User: How can a small helical protein grip a surface where greasy and aromatic side chains lie among charged ones? The target is a NadR/Ttd14 AAA domain-containing protein, or possibly one domain of it, and the binder is a 63-residue minibinder.

Target: MKRYILTGTPGSGKTSILHELKRQGYSIVEEAATDVITREHLLGQSDPWMQSDFIDKIIHLQKQRQIAASSYPDACQLYDRSPICTFALSRHLGYPPSVCLLEEMQRIEHERIYQREVFFIENLGFCQPTEARKITFEDSLLFEKIHRDTYTSLGYELIEIAPKPLAERVQCISEWMRQTLDK

Starting binder: MKRRRFDDDLEDVLKLLDKADPRLRKALKKYLKEYLKGKSSFFSGKKNKEKRERIFKWWFSNY

The two are predicted to dock like this:
């Protein structure tokens, strides 16, 4: 089974691309951190990202989903972000390095869990105003740089998906996947 | 609840650093250096809390 990471900044259209790939029959493993936040809010924690165990909760769910998804008969799977994204997030936001995070980073590297090719959905040159109304485009570019640097420093190869109409971006990914898996 | 101070974790982190594959070891050293430089400025203070909340909401928005 080949596990490909698909990632990108918010406002890049990543969710729409994943939705269309899923509609086309690709197996998708869902992004974990948003679900952790939702679960914590339902448990009465208004600011889960302020807790020292927040990163651990994300990593636990990511690992759990990866292991559960390994029971499926898929030839390949697309992962909506990854522990590498969580490492970049933890680093950018200044969390102390957690043992849980580092153990998972070592596991995925040592066992070669994810393919080295990573789809990176490029920024569209605009930050959507909803939750980002207080974040500048410059802040988004800085985090994007740290995110890219984290993947490349770990030996991953970014396949950049340039700003284009949705259908063309989806086709770029699906064509790459079809050609790669036929070999 | 597993709330651990970084000093309690430091020995375990150093053990992981020693065992880590070369690329992860290099990335972890960079992370540790950044963390130690920014330790008191990022997690302390009201402005840093607001910045983290803003970045989290942005990063996890659906688009």
């Amino acid at each position: 089974m080949k596990r490909y990471i698909l990632t990108g900044t918010p406002g890049s259209g990543k969710t729409s691309i994943l939705h269309e790939l899923k509609r086309q029959g690709y197996s998708i493993v869902e992004e974990a951190a948003t679900d952790v936040i939702t679960r914590e809010h339902l448990l009465g924690q208004s600011d889960p990202w302020m807790q020292s165990d927040f990163i651990d909760k994300i990593i636990h769910l990511q690992k759990q989903r990866q292991i559960a998804a390994s029971s499926y008969p898929d030839a390949c799977q697309l992962y909506d972000r990854s522990p590498i994204c969580t490492f970049a997030l933890s680093r950018h936001l200044g969390y102390p390095p957690s043992v849980c995070l580092l153990e998972e980073m070592q596991r995925i590297e040592h066992e070669r869990i994810y393919q080295r090719e990573v789809f990176f959905i490029e920024n569209l040159g605009f930050c959507q105003p909803t939750e980002a109304r207080k974040i500048t485009f410059e802040d988004s570019l800085l985090f994007e740089k740290i995110h890219r640097d984290t993947y490349t420093s770990l030996g991953y190869e970014l396949i950049e998906i340039a700003p284009k109409p949705l259908a063309e971006r989806v086709q770029c990914i699906s064509e790459w996947m079809r050609q790669t898996l036929d070999k | 609840m597993k709330r651990r101070r970084f000093d309690d974790d430091l020995e375990d982190v150093l053990k992981l650093l020693d065992k880590a594959d070369p690329r992860l070891r290099k990335a972890l050293k960079k992370y540790l250096k950044e963390y130690l430089k920014g330790k008191s400025s990022f997690f302390s203070g009201k402005k840093n809390k607001e910045k983290r909340e803003r970045i989290f909401k942005w990063w996890f928005s659906n688009y």

Model: It has to bury nonpolar surface while leaving polar groups with partners or access to water. Every structure and binding outcome here is a prediction from modelling, with nothing measured.

User: Imagine a mutant that differs only by Arg3Ser, in the binder's opening loop. How would its affinity compare?

Model: Predicted affinity is roughly unchanged. Arg3 only grazes the target's Ser52, and serine finds no lasting partner, so there seems little to lose. The starting binder remains the best design so far.

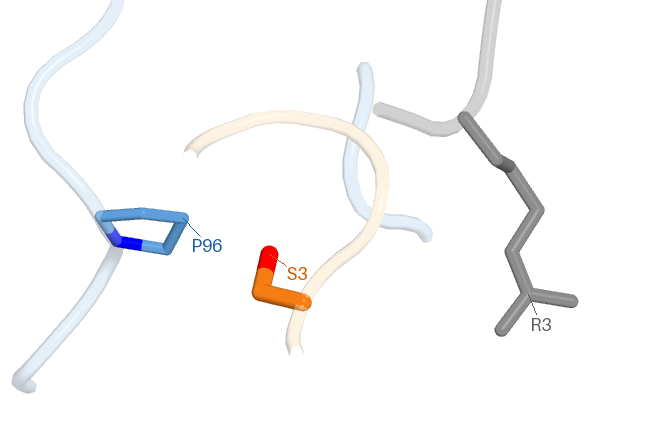
Arg3Ser near target Pro96, with the old binder laid onto the new pose, the old side chain gray, the new one orange and target residues blue. Each close-up shows one of several predicted models, with close polar atoms joined by dashes; the text follows the consensus of the predictions, so the two can differ.

User: Does Phe6Ile, in the first helix, reduce affinity?

Model: No, predicted affinity holds, and Phe6 stays. Its ring rests on the target's Pro97, a contact isoleucine does not keep. The binder's Leu28 now meets that proline, which may compensate.

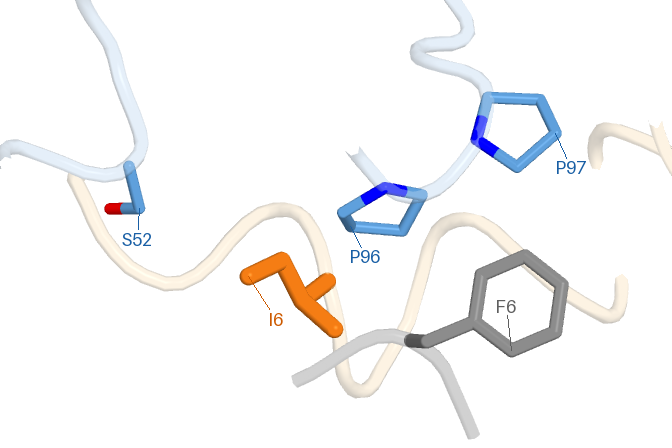
Phe6Ile with target Ser52, Pro96 and Pro97.

User: Does binding rise after Leu24Ile, in the second helix?

Model: No, it stays flat in the prediction, so Leu24 remains. Both isomers lie against the target's Met105 and Gln106, while isoleucine trades Leu154 for Glu109. Either nonpolar shape appears to fit.

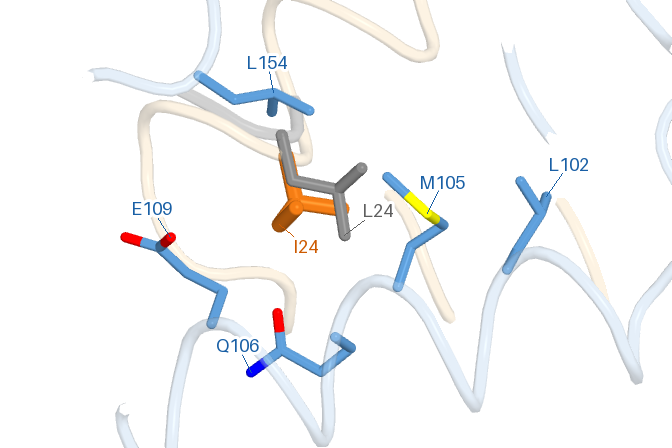
Leu24Ile with target Leu102, Met105, Gln106, Glu109 and Leu154.

User: Is Arg23Glu, next door, favourable or unfavourable?

Model: Neither; it is predicted to be neutral and is not kept. Arginine touches the target's Leu154 and Gly155. Glutamate keeps Leu154 but sits near the like-charged Glu109, apparently at little net cost.

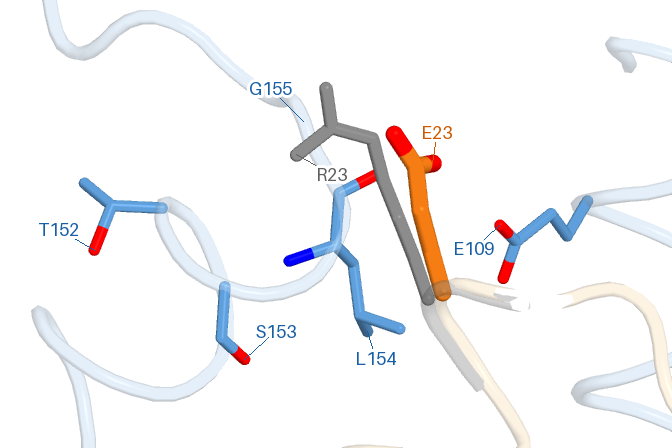
Arg23Glu with target Glu109, Ser153, Leu154 and Gly155.

User: How would an uncharged version, Arg23Gln, compare?

Model: Its expected affinity is comparable, and Arg23 stays. Glutamine also holds the target's Leu154 and lets go of Gly155. The carbon stem these side chains share may matter more than the charge at the tip.

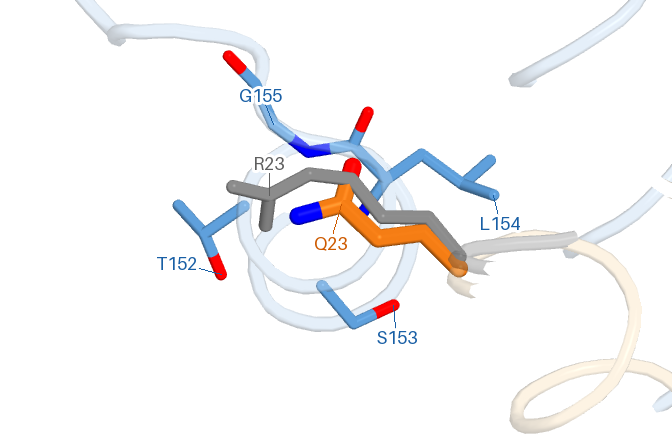
Arg23Gln with target Thr152, Ser153, Leu154 and Gly155.

User: Does Ala27Gly, one turn along, reduce affinity?

Model: No, the modelled affinity is about the same, and Ala27 is retained. Its methyl group meets the target's Phe87 and Leu154, whereas glycine only brushes Phe87. That small contact seems to contribute little.

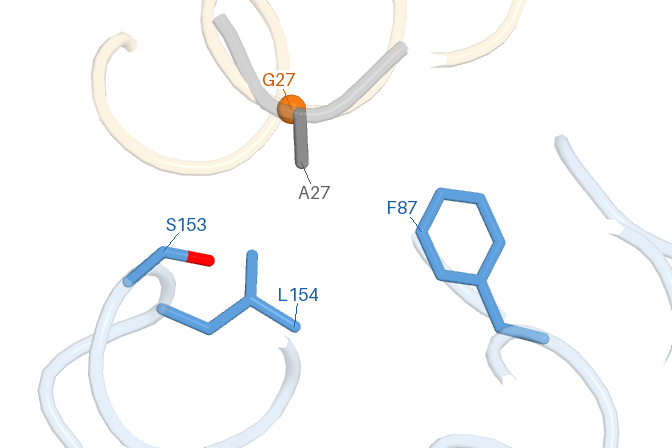
Ala27Gly with target Phe87, Ser153 and Leu154.

User: Does binding rise after Tyr31Phe, also in the second helix?

Model: No, predicted binding is level, so Tyr31 stays. Removing the hydroxyl removes hydrogen bonds to the target's Ser90 and the backbone of Tyr95, but the ring still nestles against Phe87, Ser90, Arg91 and Pro97. Those bonds may do little more than repay the cost of taking the hydroxyl out of water.

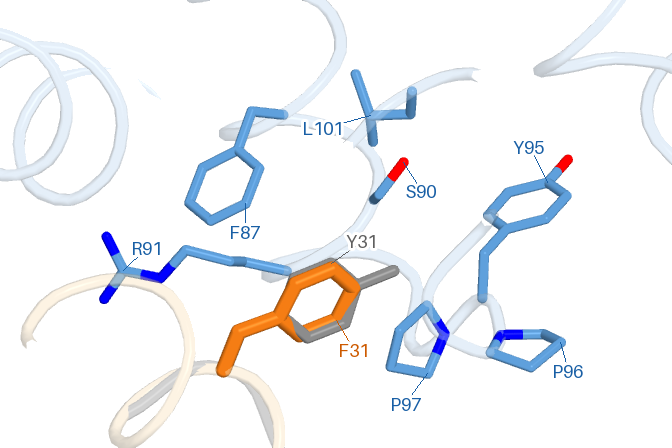
Tyr31Phe with target Phe87, Ser90, Arg91, Tyr95 and Pro97.

User: Is Ile55Leu, in the third helix, favourable or unfavourable?

Model: It looks neutral in the prediction and is not adopted. Leucine preserves isoleucine's contacts with the target's His92 and Leu93 and also reaches Asp139. Nonpolar carbon beside a carboxylate probably earns little.

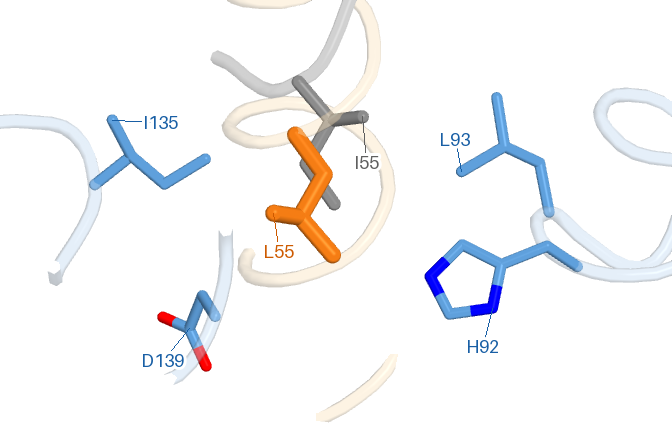
Ile55Leu with target His92, Leu93, Ile135 and Asp139.

User: Imagine changing only Trp59Phe, in the same helix. How would affinity compare?

Model: Predicted affinity is higher, and this mutant becomes the best design so far. Tryptophan touches the target's Pro10, Arg81, Phe143 and His147, with a backbone hydrogen bond to Arg81. Phenylalanine keeps Pro10 and Phe143 and gives up the rest for Leu89 and His92.

The pose shifts too, bringing the binder's Phe43 against the target's Met50 and Leu93, and its Lys51 against the target's Ile135. The smaller ring may let the whole binder settle more snugly.

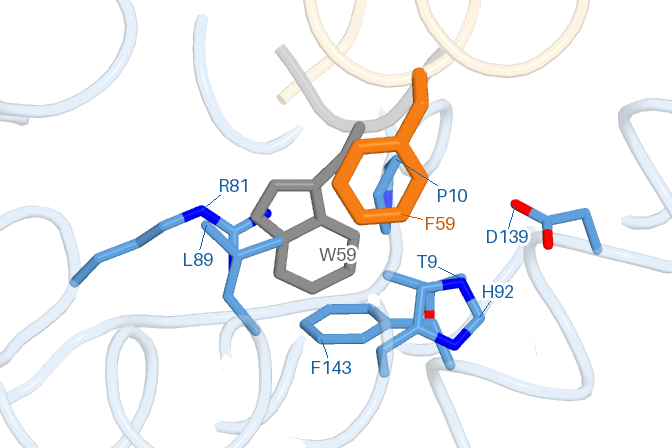
Trp59Phe with target Pro10, Arg81, Leu89, His92 and Phe143.

User: With Phe59 in place, does Arg23Lys reduce affinity?

Model: No, predicted affinity is unchanged, and Arg23 stays. Lysine keeps the contacts with the target's Leu154 and Gly155 and avoids arginine's closeness to the like-charged Arg116. Charge again seems to matter little here.

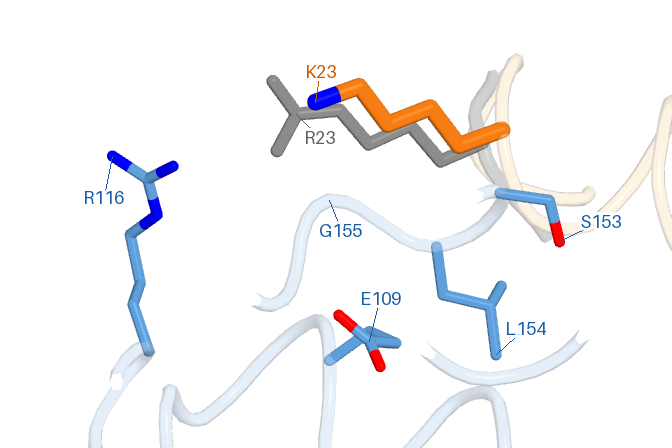
Arg23Lys with target Glu109, Arg116, Leu154 and Gly155.

User: Does binding rise after Tyr63Glu, at the binder's C-terminus?

Model: No, it is predicted to fall, so Tyr63 stays. In the best design so far, tyrosine lies against the target's Glu31, Ala33, Arg81 and Phe143, and its backbone hydrogen-bonds to Lys14 and Arg81. Glutamate merely skims Thr15, and the pose shifts. Losing the ring plausibly unseats this end of the binder.

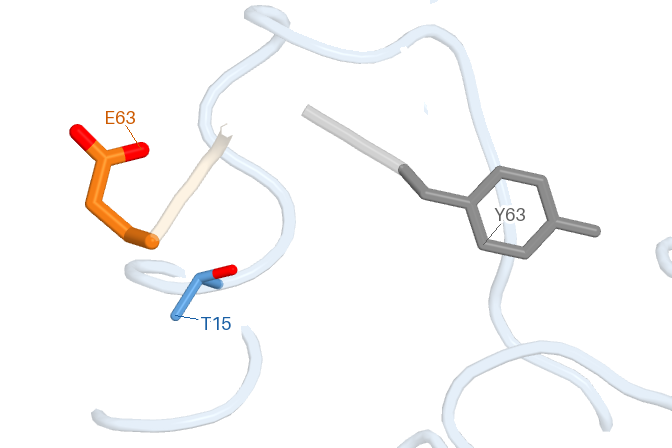
Tyr63Glu with target Thr15, the old binder laid onto the new pose.

User: Is Tyr63Asn favourable or unfavourable?

Model: Unfavourable, by prediction, and it is dropped. Asparagine makes a backbone hydrogen bond to the target's Thr15 but keeps none of tyrosine's contacts. Since a neutral replacement also suffers, the missing ring is a likelier explanation than glutamate's charge alone.

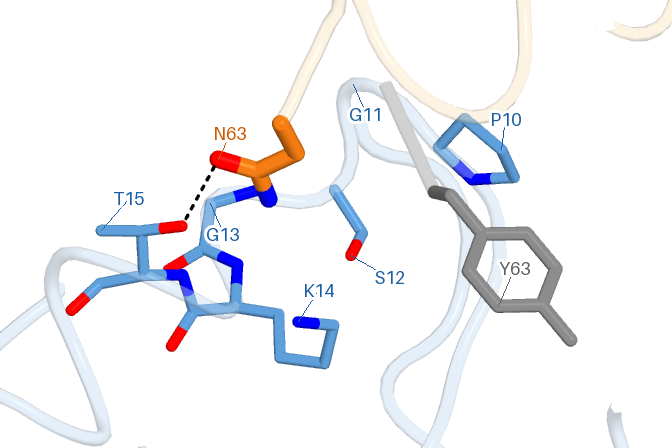
Tyr63Asn with target Pro10 through Thr15, the old binder laid onto the new pose.

User: How would a mutant with Trp58Ile, in the third helix, compare?

Model: Its predicted affinity is lower, and Trp58 is kept. Tryptophan covers the target's Pro10, Gly11, Thr136 and Ser140, while isoleucine exchanges Gly11 for Asp139. Elsewhere, the binder's Phe43 loses the target's Met50 and Leu93. A broad, flat ring probably covers this patch better than a short, branched chain.

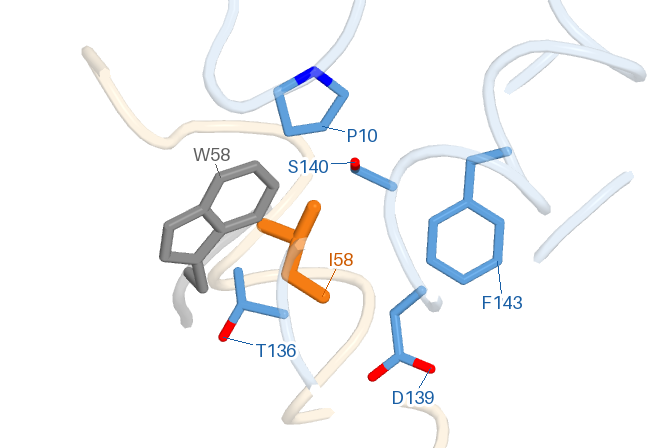
Trp58Ile with target Pro10, Thr136, Asp139 and Ser140, the old binder laid onto the new pose.

User: Does Phe56Ile, in that same helix, reduce affinity?

Model: No, it raises predicted affinity, and this mutant, carrying Phe59 as well, becomes the best design so far. Phenylalanine touches the target's Trp49, Met50 and Leu93, and isoleucine keeps only Trp49. The contacts alone do not explain the gain. One possibility is reduced crowding, since the binder's Phe43 also uses the target's Met50 and Leu93.

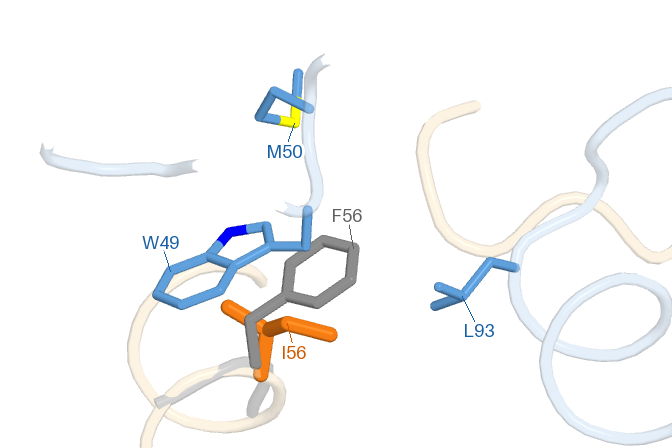
Phe56Ile with target Trp49, Met50 and Leu93.

User: Does binding rise after Arg52Asn, a turn earlier?

Model: No, computed binding stays flat, and Arg52 remains. Neither side chain has a persistent target partner in this pose, so exchanging one polar group for another probably leaves the interface undisturbed.

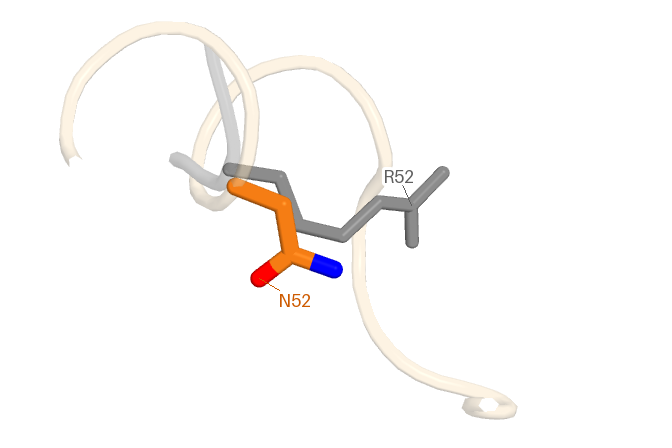
Arg52Asn, with no target residue close enough to draw.

User: Is Phe43Val, in the loop between the second and third helices, favourable or unfavourable?

Model: It is predicted to be strongly unfavourable, so Phe43 stays. Its ring sits against the target's Met50, Leu93 and Tyr95, and valine makes no lasting contact at all. The binder's Leu28 and Tyr31 also lose touch with the target's Pro97 and Tyr95, respectively. Valine is greasy but apparently too short to anchor the loop in this hydrophobic cluster.

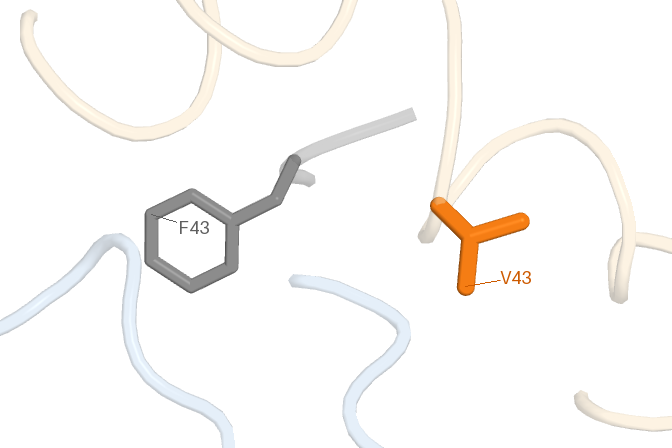
Phe43Val, with the old binder laid onto the new pose and no target residue close enough to draw.

User: Imagine Ala27Val, back in the second helix. How would affinity compare?

Model: It is predicted to be comparable, so Ala27 stays. Valine keeps alanine's contacts with the target's Phe87 and Leu154 and adds Ser153. With glycine also tolerated, this spot seems indifferent to small changes in size.

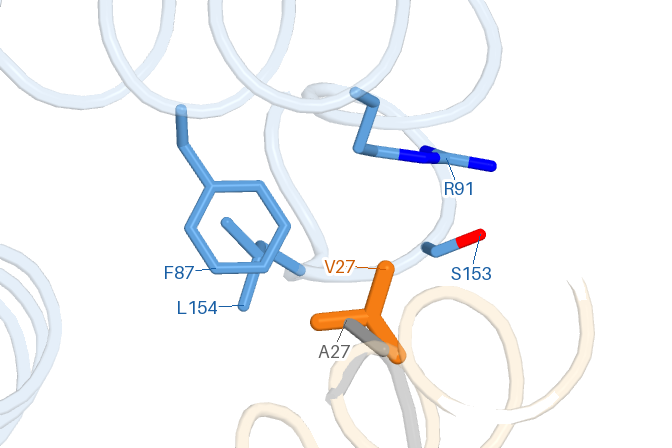
Ala27Val with target Phe87, Arg91, Ser153 and Leu154.

User: Which design is best overall?

Model: The one carrying Trp59Phe and Phe56Ile. It is predicted to bind far better than the starting binder, and its interface is modelled with confidence.

Final binder: MKRRRFDDDLEDVLKLLDKADPRLRKALKKYLKEYLKGKSSFFSGKKNKEKRERIIKWFFSNY

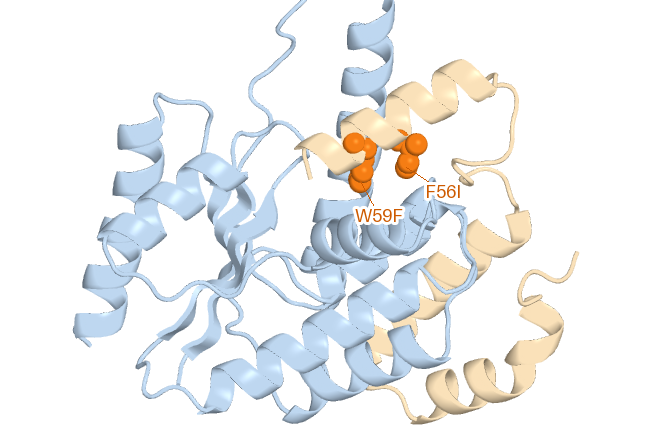
The whole final complex, with the target pale blue, the binder pale orange and the side chains changed by Phe56Ile and Trp59Phe as orange spheres.

User: What does this target want from a binder?

Model: The predictions favour aromatic anchors: Phe43 against the target's Met50, Leu93 and Tyr95; Trp58 over the target's Pro10, Gly11, Thr136 and Ser140; and Tyr63 beside the target's Glu31, Ala33, Arg81 and Phe143. Bigger is not always better, though. Binder position 59 prefers phenylalanine to tryptophan among the target's Pro10, Leu89, His92 and Phe143, and position 56 prefers isoleucine to phenylalanine against the target's Trp49.

The binder's second helix supplies a more forgiving surface, accepting leucine or isoleucine at 24, small residues at 27 and either ring tried at 31. The mutations tried at positions 3, 6, 23, 52 and 55 make little predicted difference. The changes to avoid are those that trade an anchoring ring for something smaller, as with valine at 43, isoleucine at 58, or glutamate or asparagine at 63.